Biochemist: How does a small protein grip a site where greasy side chains lie among charged ones, on both helices and loops? Burying the first kind risks stripping water from the second without offering a partner in return.

The target is an AAA+ ATPase domain-containing protein from Lachnoanaerobaculum: MKSTDIIDCKSDCETYIQFNLIKIKKNSKSIEIKNMKKLSEFIQKEKNGRITICGENGSGKSTILAVLKEKLGDDAYLFSQYLNLYFDGSDSDSKSSGEEVVIKLENILNKVYVKYLLLDEWDANLDKHNISILSSKIDDVAKHKLIIEVRHRNNK

The starting minibinder has 66 residues: QILVLPEFDEDNPTENELAKRFLEGRRLARRALRKNAGDPAAQREIRRRNHAYLQRIIAAMDRVAQ

Predicted complex (target, then binder):
Amino acid sequence: MKSTDIIDCKSDCETYIQFNLIKIKKNSKSIEIKNMKKLSEFIQKEKNGRITICGENGSGKSTILAVLKEKLGDDAYLFSQYLNLYFDGSDSDSKSSGEEVVIKLENILNKVYVKYLLLDEWDANLDKHNISILSSKIDDVAKHKLIIEVRHRNNK
Amino acid sequence: QILVLPEFDEDNPTENELAKRFLEGRRLARRALRKNAGDPAAQREIRRRNHAYLQRIIAAMDRVAQ
Repeated sequence: MKSTDIIDCKSDCETYIQFNLIKIKKNSKSIEIKNMKKLSEFIQKEKNGRITICGENGSGKSTILAVLKEKLGDDAYLFSQYLNLYFDGSDSDSKSSGEEVVIKLENILNKVYVKYLLLDEWDANLDKHNISILSSKIDDVAKHKLIIEVRHRNNK
Repeated sequence: QILVLPEFDEDNPTENELAKRFLEGRRLARRALRKNAGDPAAQREIRRRNHAYLQRIIAAMDRVAQ
């Protein structure tokens, strides 16, 4: 009998990045990026804008953000309802409520001073109205900093 | 034995194999930090080892990219 925690393979098994299954857009215009090196080079040349990473679940979208955070270091801020909760010393399965996400994301958009803002599935637990409001605020911030987002909804 | 990080093939890795090791390294480090909550020296060493490991993986990703 092991005293260690049971690890849910589904939640921890995001294992690789499939760029052939991923679409990347800047300001709603598609760009062709073949690997992490090219993505990182593209991102580091851009001063501002909104980059959206789309793809099916399991394609590695959130892995891209985690690698970018590690490459960019203190120049980047990673907002993730899942990664940040786990890393802040909590094992709980609890997620931020929709109201908490709106408050936290608005605070980050207005007050976090970084070159790169990395947003991981910020829309996952939000209704359509809040998604529209926050997306508009993200567009406003994107005029002055580079935002890289992974969306929960693959078609938008 | 405070943090055991998986070995990876540095000679012929693929970017996807490196991404897998990246994610596993982060997961193992988070677990080790939790097990050593309240031990600041252990937590500093875990973060140091994890950072070094992830930087090796990132450097390998850059080398294998075209």

Structural biologist: Its first helix lies against the target's T15 to I17 loop, while its second meets the target's V67, E70 and K71. All structures and outcomes here are computed, and no binding has been measured.

Biochemist: Take N16V and R34Q, written N16->V/R34->Q. Binder N16 rests on target Y16, and R34 only grazes target D91.

Structural biologist: Computed binding is essentially unchanged, so the starting design remains the template that mutations are made on. The binder shifts, valine keeps the Y16 contact, and glutamine hydrogen-bonds to the backbone of target F87, with no evident net benefit.

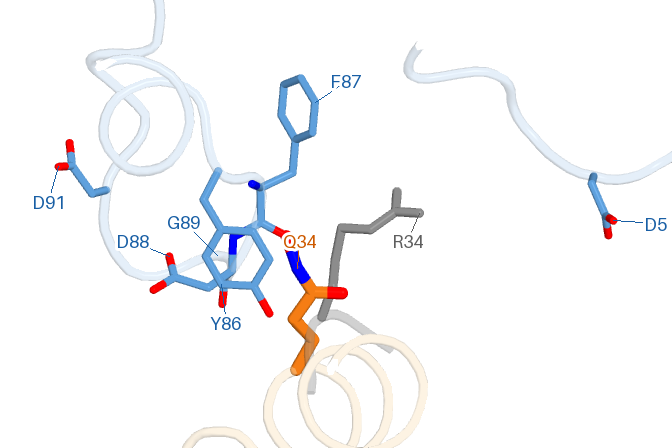
R34->Q near target F87 and D91, with the old side chain gray, the new one orange and target residues blue. Dashes in these pictures mark polar contacts in a single prediction; a bond that most other predictions lack is treated as absent in the text.

Biochemist: What about A19->S/R30->S? A19 sits against target Y16 and I17, and R30 against target Y86 and F87.

Structural biologist: Predicted affinity is much higher, making this the template. S19 keeps both contacts and hydrogen-bonds to the I17 backbone, while S30 just brushes target D8. The binder repositions, and its R34 forms a salt bridge with D8. A better fit against the loop may contribute, but neither mutation is isolated.

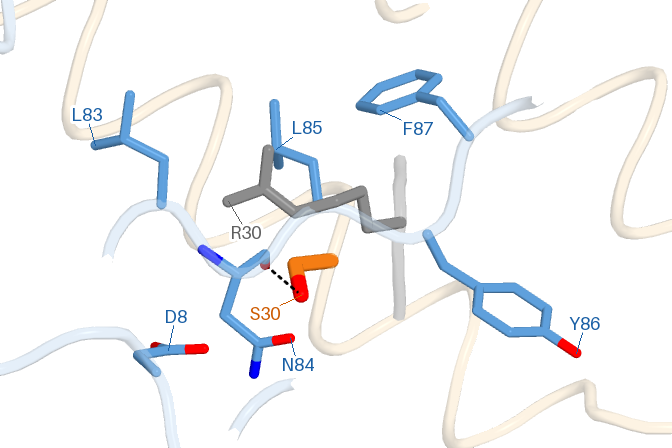
R30->S with target D8, Y86 and F87.

Biochemist: And E15->M? The glutamate touches target F19, N35 and M36, and hydrogen-bonds to the M36 backbone.

Structural biologist: It is predicted to boost binding and is carried forward. Methionine trades those contacts for target I17, a plausible hydrophobic partner. The binder also moves, pairing its R27 with target D8 while its Q55 loses a hydrogen bond to target E70, so the benefit may not be local.

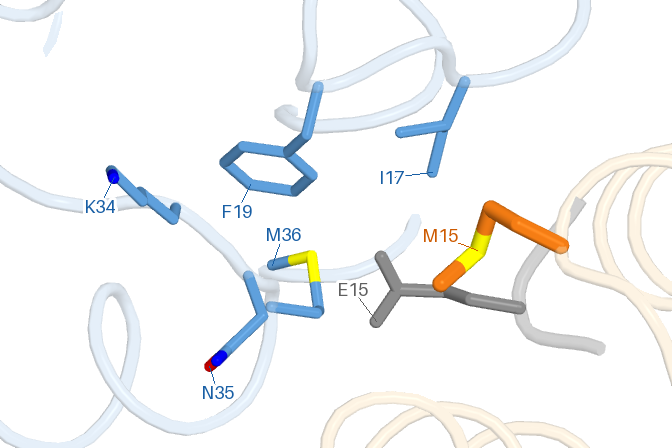
E15->M with target I17, F19, N35 and M36.

Biochemist: L23 lies on target T63, and L54 on target E70. What does L23->I/L54->P do?

Structural biologist: Computed binding goes down sharply, and the template stays. Both contacts survive, but the pose changes and binder R27 loses its salt bridge. Proline lacks the backbone NH a helix needs and probably strains the second helix, though branched isoleucine could also fit poorly.

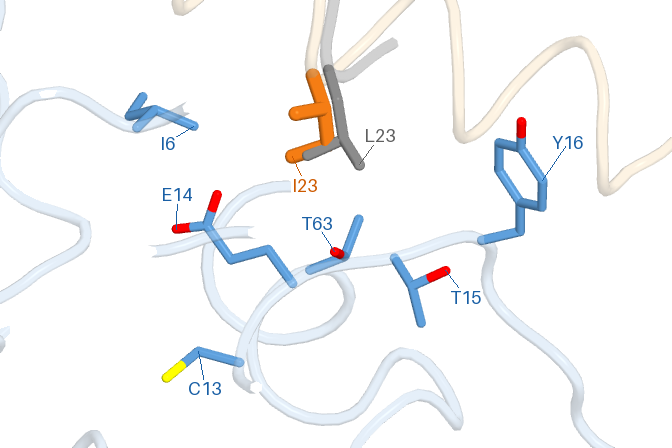
L23->I with target T15, Y16 and T63.

Biochemist: Consider M15->E/R47->E/N50->L/V64->A. M15 touches target I17, and the other three have no consistent partner.

Structural biologist: Predicted binding is stronger, and this becomes the template. In a shifted pose, E15 regains target N35 and M36, including the backbone hydrogen bond, and binder Q55 recovers target E70. The other three still make no steady contact. Since methionine was favored over glutamate before, they may help indirectly, through the binder's charge or helix stability.

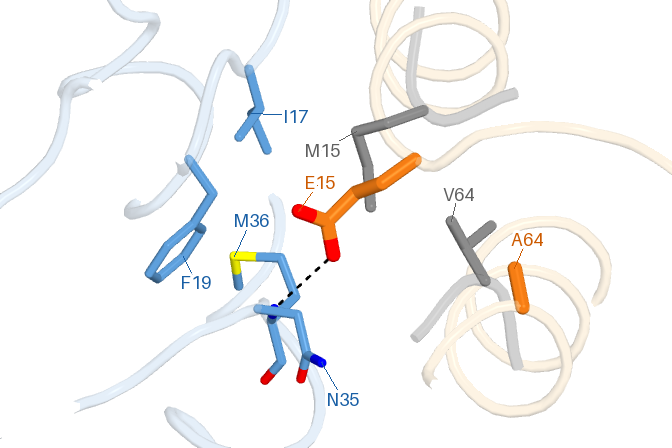
M15->E and V64->A with target I17, N35 and M36.

Biochemist: How does S19->N/H51->P fare? S19 hydrogen-bonds to the backbone of target I17, and H51 to target E70.

Structural biologist: It is expected to be a far weaker binder and is dropped. No reliable pose emerges. Proline removes the histidine's hydrogen-bonding group and may distort the helix, while asparagine might suit the loop poorly.

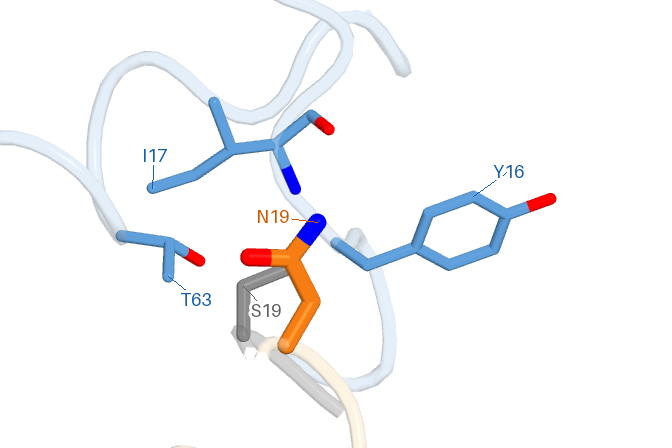
S19->N laid onto the template's pose, with target Y16, I17 and T63.

Biochemist: R26 lightly touches target A66 and L85, and R34 grazes target Y86. What about R26->L/R34->N?

Structural biologist: Predicted affinity is much lower, so neither is kept. L26 still brushes A66, and N34 brushes Y86, so the contacts don't explain it. Losing two positive charges near an acidic stretch of the target is one possibility.

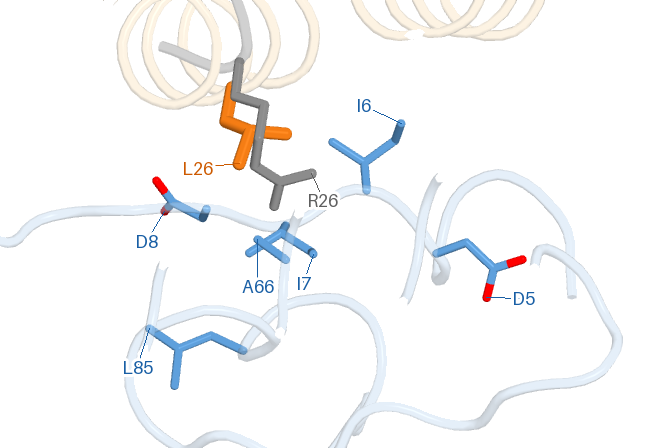
R26->L with target D8, A66 and L85.

Biochemist: Now S19->I/K20->L/S30->R/H51->R. On the target, S19 holds Y16 and I17, K20 touches Y16, S30 touches L85, and H51 hydrogen-bonds to E70.

Structural biologist: The set is predicted to diminish binding greatly, and the template stands. The binder shifts and the first three positions keep their neighbors, but I19 cannot make serine's hydrogen bond, and R51 hardly reaches E70. Either loss could matter, as could removing the lysine's charge.

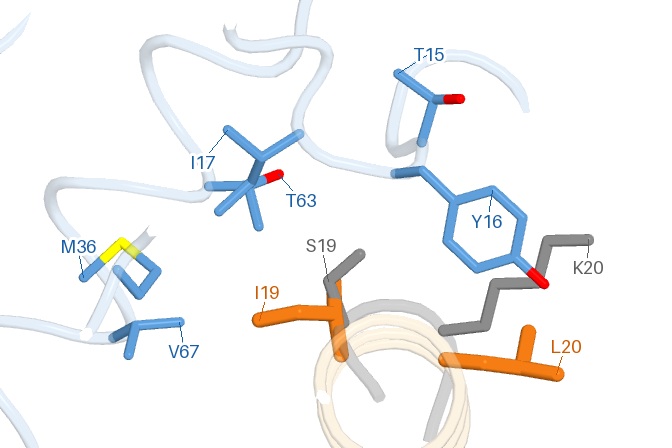
S19->I and K20->L with target T15, Y16 and I17.

Biochemist: And L23->Y/L54->S? L23 nestles among target E14, T15 and T63, while L54 covers target E70.

Structural biologist: Computed binding drops steeply, so we discard it. Tyrosine keeps T15 and hydrogen-bonds to the backbone of target C9, but leaves E14 and T63. Serine still touches E70. The ring may be too long for leucine's niche, and serine offers less packing surface and favors helices less.

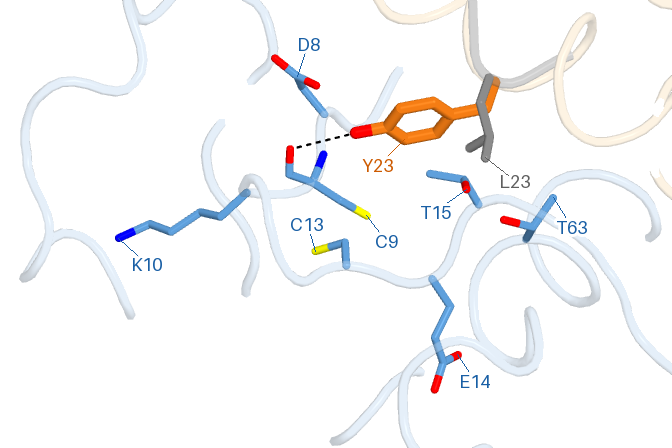
L23->Y with target C9, E14, T15 and T63.

Biochemist: D62 rests on target K37 and forms a salt bridge with target K71. What happens with D62->Y?

Structural biologist: Predicted binding is far weaker, with no trustworthy pose, and aspartate stays. This single mutation puts a bulky, neutral ring beside two lysines, so lost charge pairing is a likely cause, perhaps with crowding.

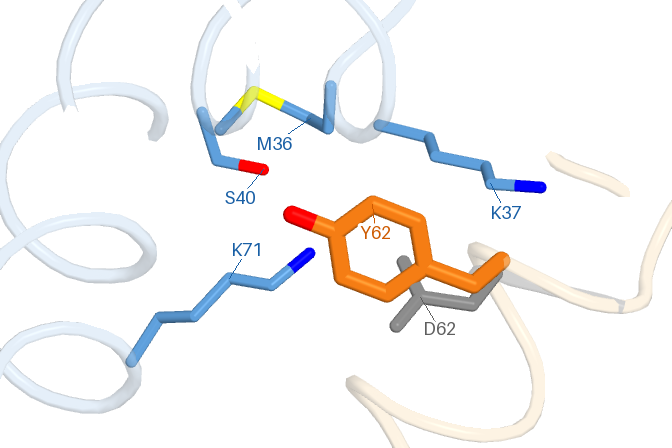
D62->Y laid onto the template's pose, with target K37 and K71.

Biochemist: What about just S19->I/S30->R? Again, S19 meets target Y16 and I17, and S30 meets target L85.

Structural biologist: Predicted affinity is about the same, and the template is retained. Both positions keep their neighbors, and binder E47 and L50 reach target Y86 and L85. Serine's hydrogen bond thus looks dispensable, or replaceable by packing. This points to K20->L, H51->R or both in the earlier four-mutation loss.

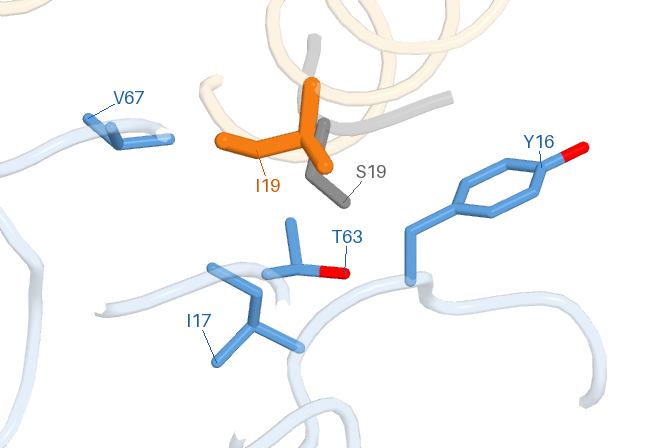
S19->I with target Y16, I17, T63 and V67.

Biochemist: Take N16->V/D62->E. N16 touches target Y16, and D62 meets target K37 and K71.

Structural biologist: Computed binding goes up, giving a new template. Both positions keep their partners, salt bridge included, while binder I58 gains target V67 and binder M61 gains target M36. Glutamate's extra reach may let the second helix settle onto these hydrophobic residues. Valine brought no net gain in an earlier pairing, but could contribute here.

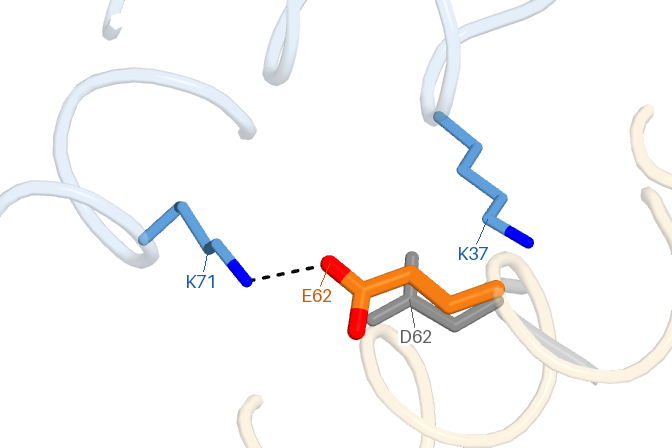
D62->E with target K37 and K71.

Biochemist: A29 has no regular contact with the target. What does A29->F do?

Structural biologist: It is predicted to diminish binding severely and is left behind. Phenylalanine finds no partner either, and binder M61 loses target M36. The interface offers little explanation; the ring may disturb how the binder's own helices fit together.

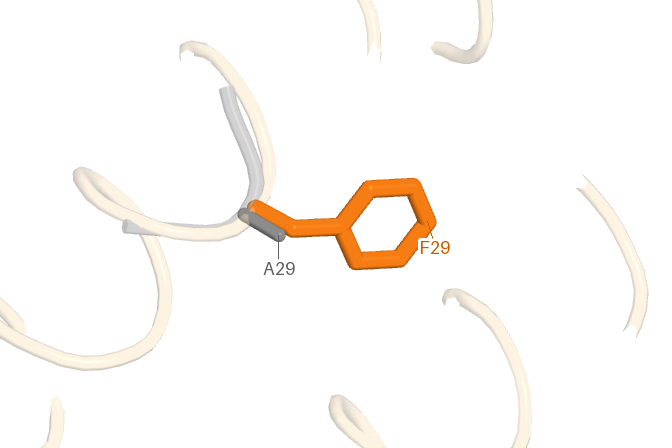
A29->F with the old binder laid onto the new pose and no target residue close enough to draw.

Biochemist: And H51->R/I58->L? H51 hydrogen-bonds to target E70, and I58 spans target V67, E70 and K71.

Structural biologist: Predicted affinity is lower, so the template holds. Arginine forms a salt bridge with E70 and touches target M1, but leucine lets go of V67. Binder Q55 also loses its bond to the E70 backbone, and binder M61 loses target M36. The new charge pair apparently cannot make up for a looser fit.

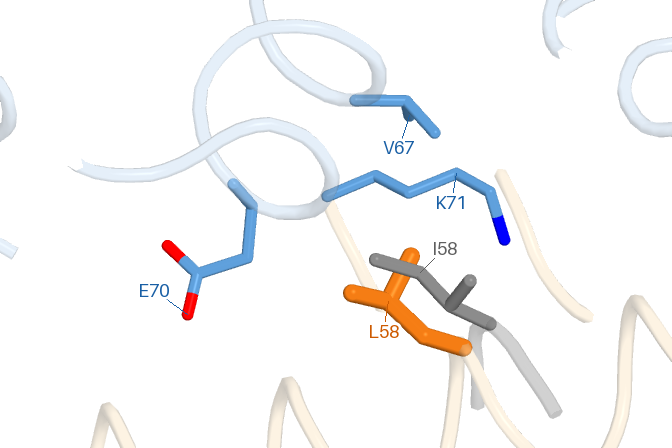
I58->L with target V67, E70 and K71.

Biochemist: Consider E15->Q/L23->F. E15 hydrogen-bonds to the backbone of target M36, and L23 contacts target E14, T15, Y16 and T63.

Structural biologist: This is expected to be a much weaker binder and is set aside. Its placement is too uncertain to read contacts. Since uncharged methionine was accepted at 15, and tyrosine at 23 also accompanied a large loss, I suspect the aromatic ring.

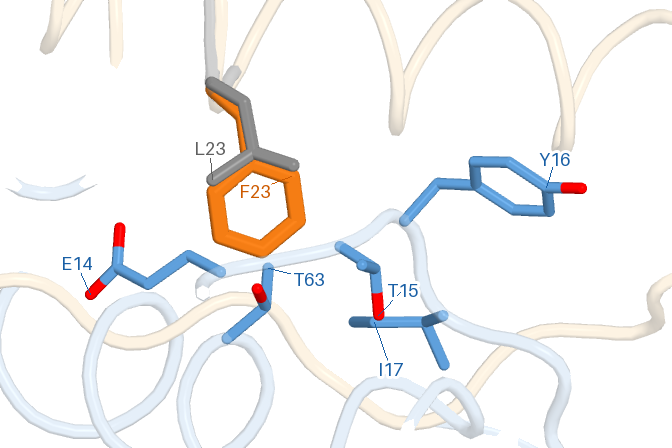
L23->F laid onto the template's pose, with target E14, T15, Y16 and T63.

Biochemist: What about E15->K/R34->E/L54->D/Q55->N? E15 holds target N35 and M36, R34 has no steady partner, and L54 and Q55 both engage target E70.

Structural biologist: Computed binding goes down heavily, no dependable pose appears, and the template is unchanged. Aspartate could repel E70, and asparagine may be too short for glutamine's hydrogen bonds. With two charge reversals as well, no single mutation can be blamed.

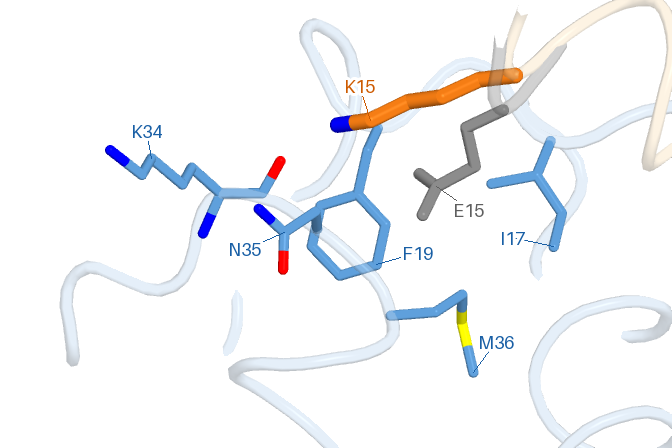
E15->K laid onto the template's pose, with target F19, N35 and M36.

Biochemist: Which design comes out best overall?

Structural biologist: The one carrying N16->V/A19->S/R30->S/R47->E/N50->L/D62->E/V64->A. Its predicted binding is far stronger than the starting design's, and its interface is modelled with confidence.

Its sequence is: QILVLPEFDEDNPTEVELSKRFLEGRRLASRALRKNAGDPAAQREIERRLHAYLQRIIAAMERAAQ

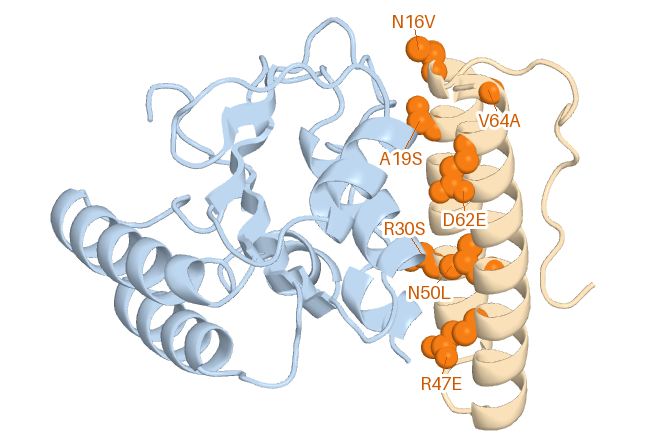
The whole final complex, with the target pale blue, the binder pale orange and side chains that differ from the start as orange spheres.

Biochemist: So what does this target want from a binder?

Structural biologist: On the binder's first helix, the predictions favor serine or isoleucine at 19 against target Y16 and I17, and leucine at 23 beside target T15 and T63. Position 15 accepts glutamate at the target's M36 backbone or methionine on its I17. In the best design, binder F22 covers target A66 and V67, while binder R26 and R27 pair with target E14 and D12.

On the second helix, they favor H51, L54 and Q55 around target E70, I58 and M61 over target V67, and an acidic residue at 62 facing target K37 and K71.

They disfavor aromatic rings at 29 and 62. Less certainly, because these mutations came with others, they argue against rings at 23, proline in the second helix, arginine at 51, small polar residues at 54, and removing R26 and R34 together.